Student: The target is a CENP-V/GFA domain-containing protein from Acinetobacter: MSAEKLYTGSCLCGGIHYEVHGEVGPVIQCHCKRCRKANGTAFATNAPIQKADFKIVKGESLLKQFASTETTTRCFCQECGSPIISIKAEAPETYRLRIGTLDTALEHQPTMHIYAAYKAEWDHICDGLPQYDERP

The starting design is a 69-residue minibinder: QNYLRLPTLEEARRSAERIQRGEATPEEREYYLRQLAYFFTMYDDDPPENPEEYKRLRKLAFALFRKYQ

The predicted pose of the binder on its target:
Amino acid sequence: MSAEKLYTGSCLCGGIHYEVHGEVGPVIQCHCKRCRKANGTAFATNAPIQKADFKIVKGESLLKQFASTETTTRCFCQECGSPIISIKAEAPETYRLRIGTLDTALEHQPTMHIYAAYKAEWDHICDGLPQYDERP
Amino acid sequence: QNYLRLPTLEEARRSAERIQRGEATPEEREYYLRQLAYFFTMYDDDPPENPEEYKRLRKLAFALFRKYQ
């Protein structure tokens, strides 16, 4: 129904291209150690999308999966390492998108920091957004 | 209805219970299911402040997702 907005994205090497045919939901910044290690960053910037709206249009065979916990699978480009989505076993019809891989502008802003208790000691948060030690 | 906000555990529990009790219209049910999915998708696998409540919610959410999605 919601074909009015189309987002596109890609991995670093350009081997994977995807489309999101619908809403990109609320954006959060996650400071947990798993997110930091999986992305090699101070935090991950994630938003929920519907599985039904997500389509890999190029390079589907390049998308590799890693089961980081018994309930979380992380999907990334096997050629360049770009993380794309995570899938939670509890809600398999919703994906957690790494919005840094979007090529299309996203109009709404991050809403909060979660798992700030695990923030890297060399980083500091200056944006004034709510911070939660774990979640609100 | 505000899709641009993630729920708390308490809000997710209430959403699930309203669906279970038949107290949601089809439109409200779609919203509550979206909220439940956002809760499990966007927060880490964690030892929550109320682990037994979290486990009960997880079980209920699985059942609701299978029934309506």

Where do they meet?

Tutor: The binder's second helix and following loop lie against target strands carrying P48, K88 and R96, and target loops carrying P26, Y115 and R135. Its third helix reaches target E90. Every structure and binding effect here is computed, not measured. Each step edits the best binder so far, the reference.

Student: What does F39Y/F62L do?

Tutor: It gives a predicted gain and becomes the reference. In helix 2, Y39's added hydroxyl turns a packing contact with target R135 into a hydrogen bond. In helix 3, the smaller L62 keeps target E90 but leaves A89. Either edit could be responsible.

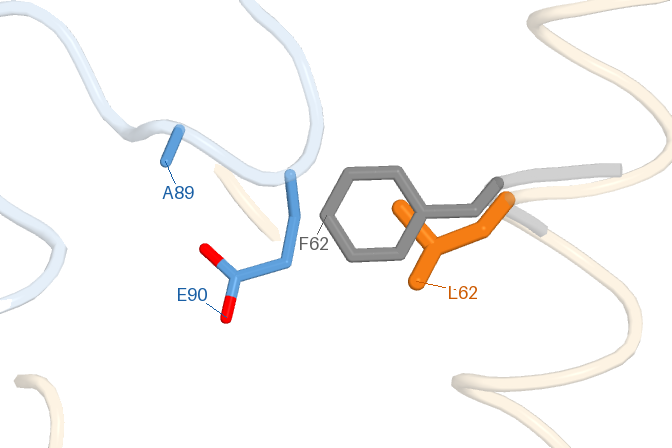
F62L beside target A89 and E90, with the old side chain gray, the new one orange and target residues blue. Each close-up shows one of several predicted models, with close polar atoms joined by dashes; the text goes by what most predictions agree on, which may be fewer bonds.

Student: And N50E?

Tutor: It is predicted to impair binding. Neither side chain at this loop position holds a steady target contact. Binder Y39's bond to target R135 disappears, but the contacts don't show why.

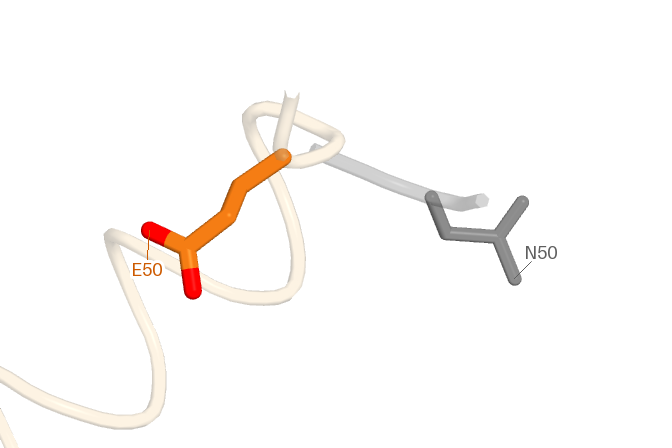
N50E, with the old binder laid onto the new pose and no target residue near enough to draw.

Student: What about A37H/D44N/Y54M/R58E?

Tutor: A large predicted loss, with no reliable placement of the binder. The edits remove the charges that binder D44 and R58 pair with target R34 and E90, a plausible cause, though none is tested alone.

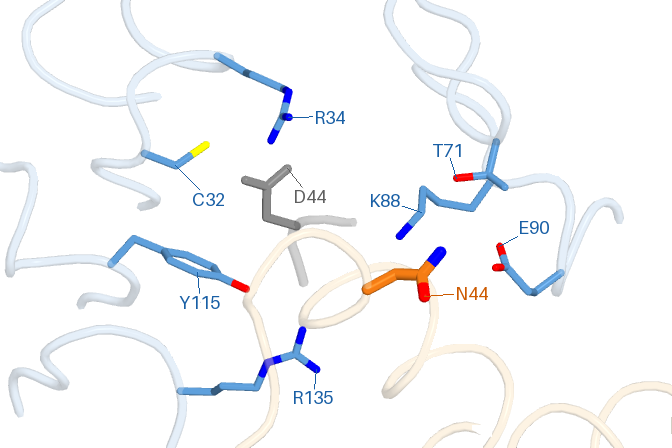
D44N laid onto the earlier pose, near target R34, K88, Y115 and R135.

Student: D45N/L62F?

Tutor: The predicted loss is large, and the pose is uncertain. Binder loop residue D45 hydrogen-bonds to target T69, T71 and T72 and forms a salt bridge with K88. Losing its charge is the likelier problem, since the starting design accommodates F62.

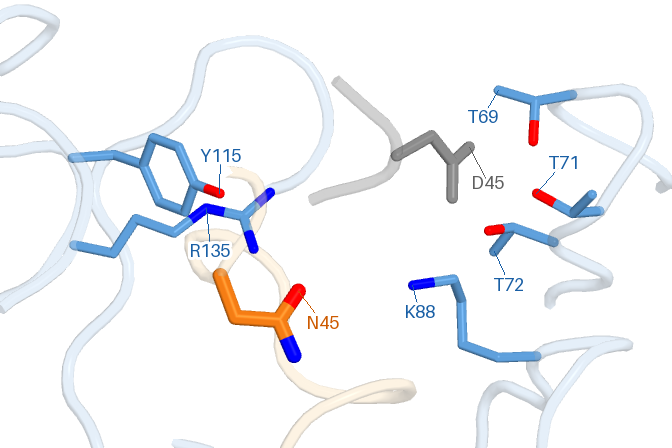
D45N laid onto the earlier pose, near target T69, T71, T72 and K88.

Student: How does D45Y/D46Q fare?

Tutor: It is predicted to impair binding greatly. The binder docks differently: Y45 rests against target A91, away from the threonines, and Q46 loses the backbone bond to target R135. This loop may need its small, acidic side chains.

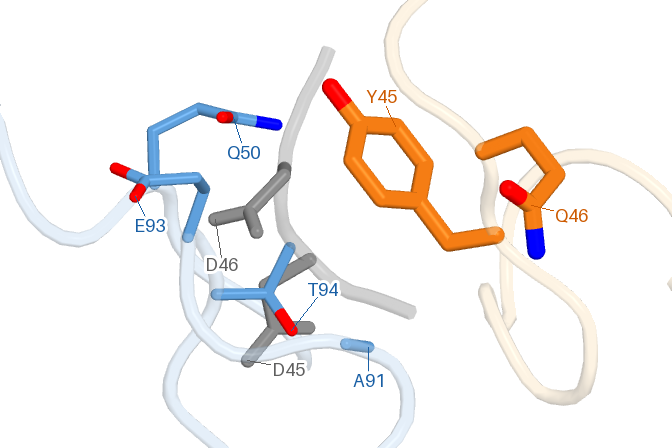
D45Y/D46Q near target Q50, A91, E93 and T94, with the old binder laid onto the new pose.

Student: R34W/D46E?

Tutor: That gives a predicted loss. In helix 2, binder R34 lies against target Q50, which the tryptophan only grazes. Binder E46 keeps the backbone bond to target R135, and the two effects can't be separated.

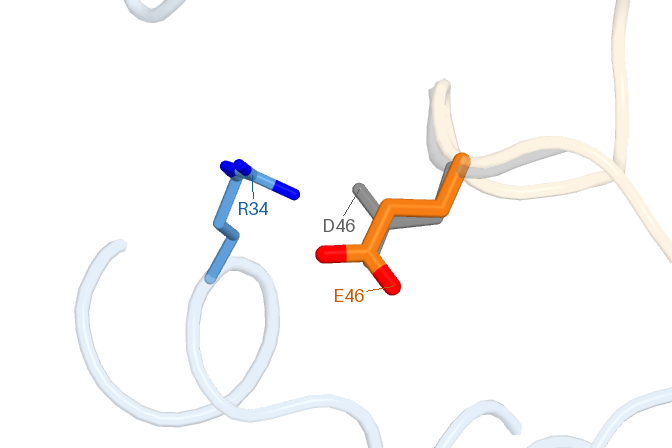
D46E, shown with target R34.

Student: What happens with Y38D?

Tutor: A large predicted loss, leaving no dependable pose. Binder Y38, in helix 2, covers target P26 and P48. Aromatic rings stack well against prolines, whereas a short, charged aspartate probably cannot cover this nonpolar patch.

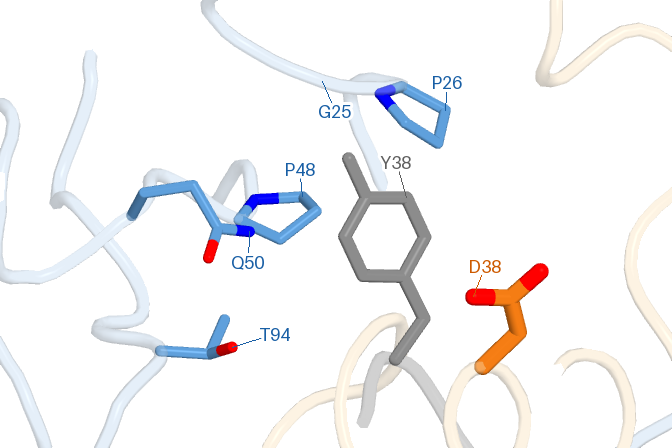
Y38D near target G25, P26 and P48.

Student: Y43P/P47I/Y54R/R58E?

Tutor: These are predicted to impair binding severely, and the binder finds no clear placement. Its loop residue Y43 contacts target I114, R135 and P136, and its backbone bonds to K88. Proline may distort that backbone, but the charge reversal at binder 58, facing target E90, is also suspect.

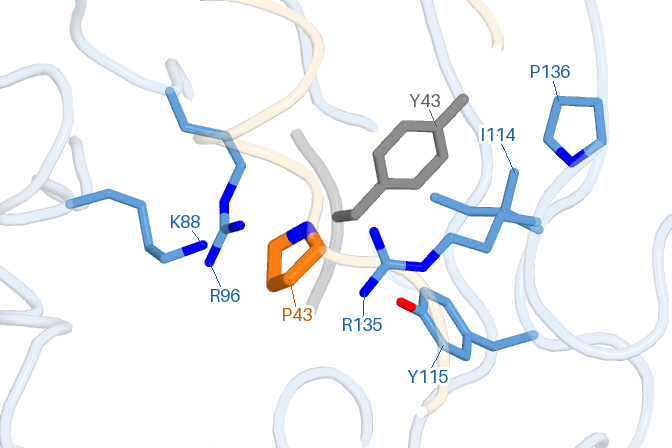
Y43P laid onto the earlier pose, near target K88, I114, R135 and P136.

Student: L4M/R5K/F40I/R58Q?

Tutor: The result is a predicted loss, in a different pose. Binder M4 leaves target T111 for the stretch from P130 to D133, and K5 pairs with target D133. Binder I40 moves from target K88 and E90 to P26 and P48, while Q58 loses the E90 salt bridge. The new contacts apparently don't compensate.

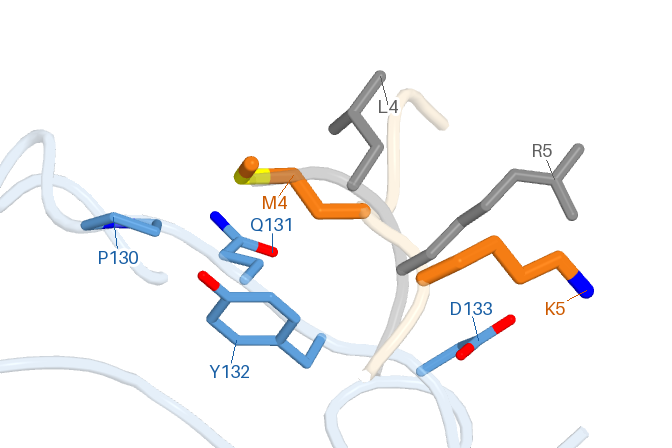
L4M/R5K near target P130 to D133, with the old binder laid onto the new pose.

Student: Y38E/T41E/D46Y/P47K?

Tutor: A large predicted loss, without a trustworthy pose. An acid again replaces the ring over the target prolines, and another replaces binder T41, which nestles against target T94 and R96. The first echoes Y38D, though any of these edits may contribute.

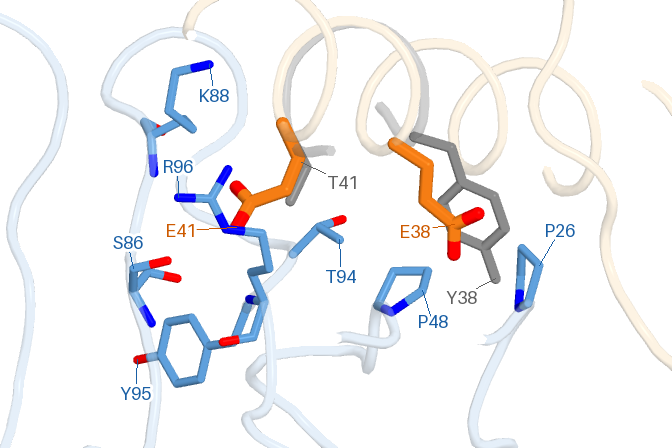
T41E and Y38E laid onto the earlier pose, near target P26, P48, T94 and R96.

Student: Y38N/F40V/P47H/Q69R?

Tutor: This set is predicted to impair binding. Binder N38 keeps target P48 but not P26, and V40 only brushes target K88 and E90. Binder H47 gains a hydrogen bond to target Y118, while R69 stays peripheral. Losing the helix 2 rings may outweigh that bond.

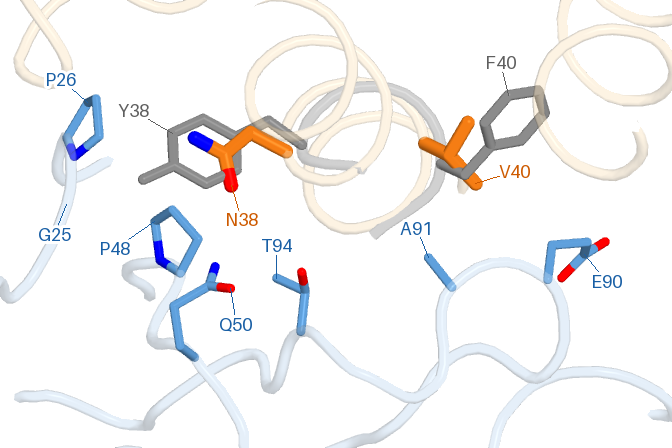
Y38N/F40V near target P26, P48 and E90.

Student: L6V/Y43V/N50E/F65N?

Tutor: A predicted gain, and this becomes the reference. The pose shifts. Binder V6 touches target P26 and M112 as well as I28. The smaller V43 keeps its backbone bond to target K88 and lies against Y115 and R135. Binder E50 now forms a salt bridge with target R135, while N65 gives up target E90 and A91. No edit can take sole credit, and N50E alone was a predicted loss, so context seems to matter.

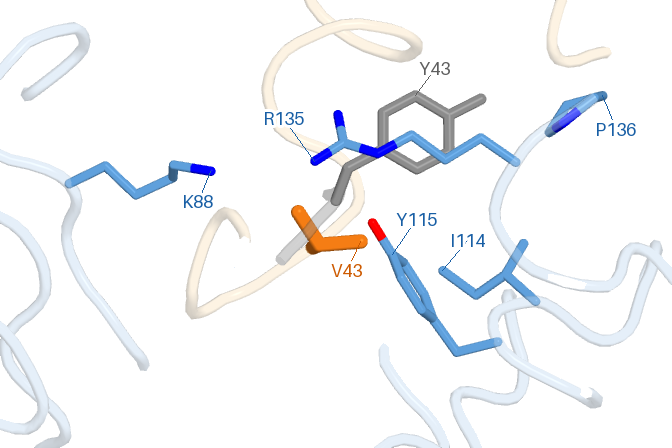
Y43V among target K88, I114, Y115, R135 and P136.

Student: R66A?

Tutor: Predicted binding is essentially unchanged, so the reference stays. Binder R66, in helix 3, loses a hydrogen bond to the backbone of target E90, suggesting that bond adds little.

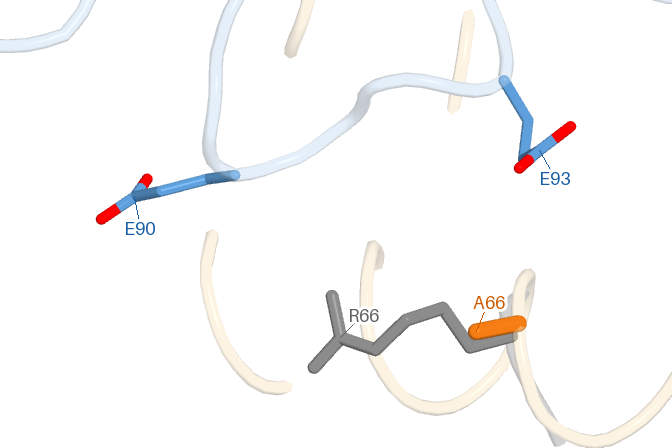
R66A near target E90 and E93.

Student: D44E/Y54N?

Tutor: The pair brings a large predicted loss. In the shifted pose, binder D44 pairs with target R74, R96 and R98, and E44 keeps those bridges. In helix 3, N54 loses the tyrosine's packing and hydrogen bond with target R135. That is the clearer casualty, though the longer glutamate might also fit poorly.

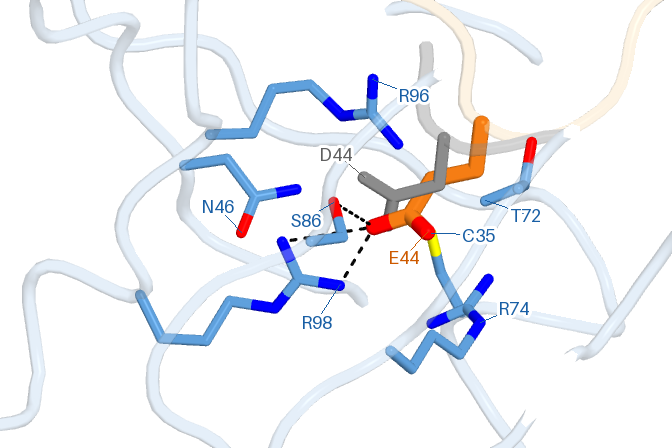
D44E among target R74, S86, R96 and R98.

Student: L4A?

Tutor: It is predicted to impair binding sharply. Binder L4, in the N-terminal loop, rests against target G25 and H108, while alanine just skims P26. Binder E50's bridge to target R135 also goes, so the leucine may steady the wider interface.

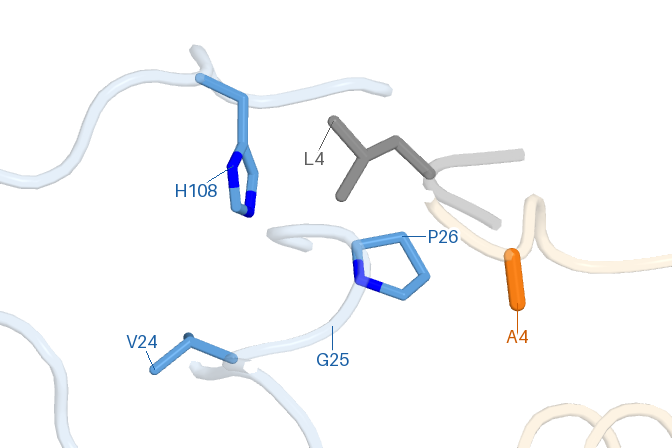
L4A near target G25, P26 and H108.

Student: L62Y?

Tutor: It is predicted to improve binding and is carried forward. Tyrosine touches target E90 and A91, as leucine does, perhaps covering them more fully. Elsewhere, binder D44 gains a hydrogen bond to target N46, and binder D45 a salt bridge to target R34, so the benefit may be indirect.

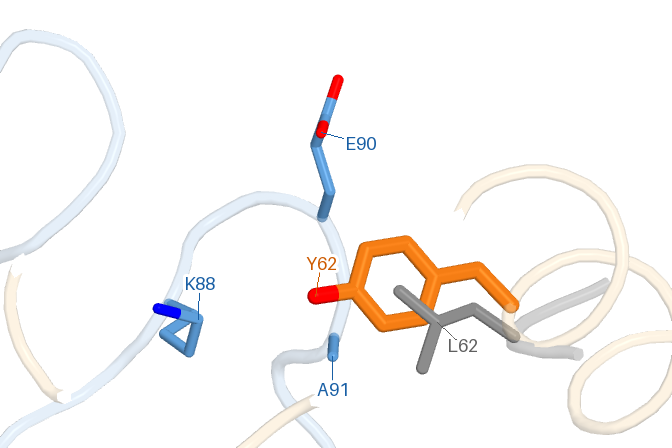
L62Y beside target K88, E90 and A91.

Student: D46E?

Tutor: A predicted loss. The longer acid trades target K88 for R135, and binder D44 loses its bond to target N46. With the charge unchanged, reach seems to matter here.

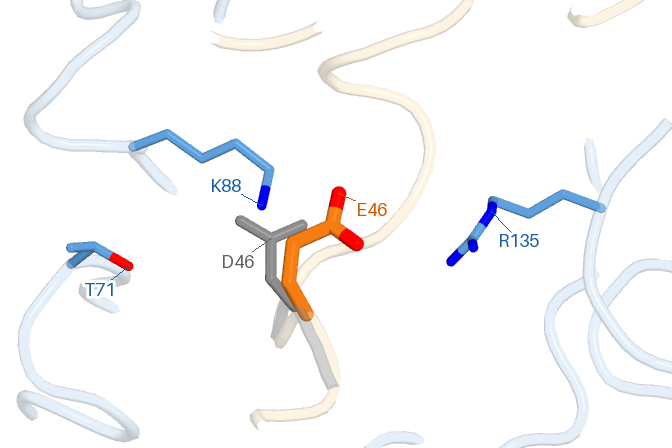
D46E near target T71, K88 and R135.

Student: L4Q/P7D/L9K/D46E?

Tutor: The predicted loss is large, with no settled pose. Polar residues replace binder L4 and also L9, whose backbone in helix 1 bonds to target P136. D46E is already unfavorable alone, and the N-terminal edits probably add to that.

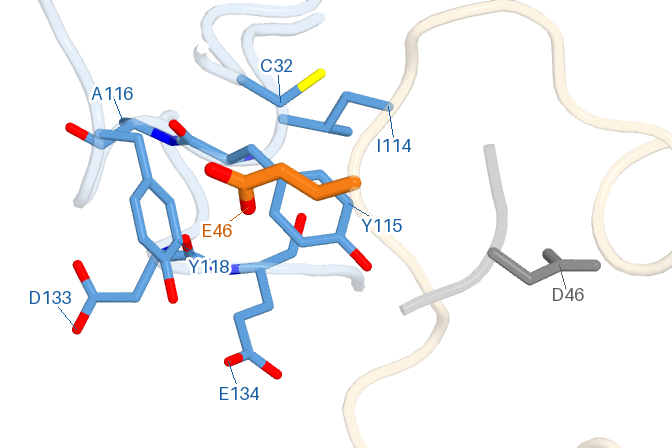
D46E laid onto the earlier pose, near target Y115, Y118, D133 and E134.

Student: L4N/L9M/R34L/V43F?

Tutor: These are predicted to impair binding greatly. Binder N4 keeps target H108 but loses G25, M9 loses the bond to target P136, and L34 cannot keep the arginine's salt bridge to target E23. Binder F43 adds contact with target I114, apparently too little to compensate.

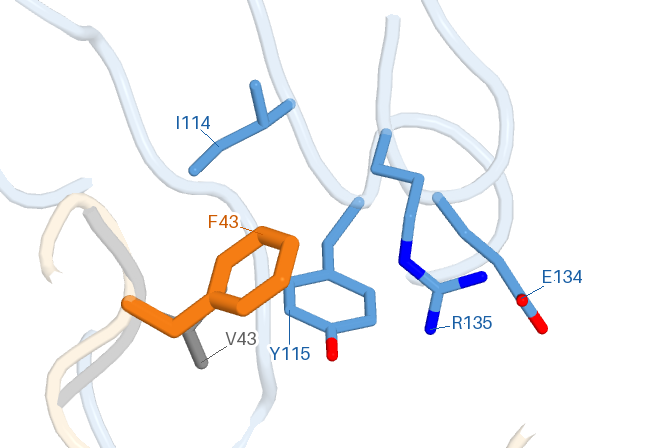
V43F near target I114, Y115 and R135.

Student: Which design comes out best overall?

Tutor: The one carrying L6V/F39Y/Y43V/N50E/F62Y/F65N, a large predicted gain over the start, with a confidently modelled interface: QNYLRVPTLEEARRSAERIQRGEATPEEREYYLRQLAYYFTMVDDDPPEEPEEYKRLRKLAYALNRKYQ

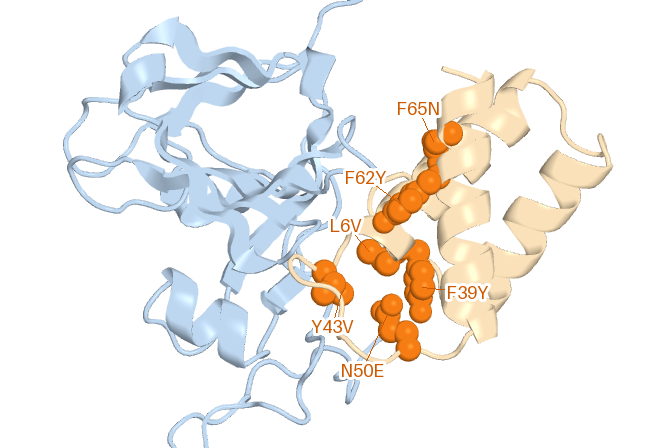
The final complex, with the target pale blue, the binder pale orange and side chains differing from the start as orange spheres.

Student: So what does this target want from a binder?

Tutor: The predictions favor a loop of short acids against its basic residues: binder D44 with target R74, R96 and R98, binder D45 with target R34 and R74, and binder D46 with target K88. Binder T41 and V43 add backbone bonds to target R96 and K88.

Around that loop, they favor leucine at binder 4 against target G25 and H108, an aromatic ring at binder 38 over target P26 and P48, and tyrosine at binder 62 beside target E90 and A91. Binder Y39, E50 and Y54 hold target R135 and P136, though their separate contributions are uncertain.

They argue against shrinking binder L4, putting an acid at binder 38 or lengthening binder D46. Neutralizing the acidic loop or putting proline at binder 43 also looks risky, although that evidence comes from combined edits.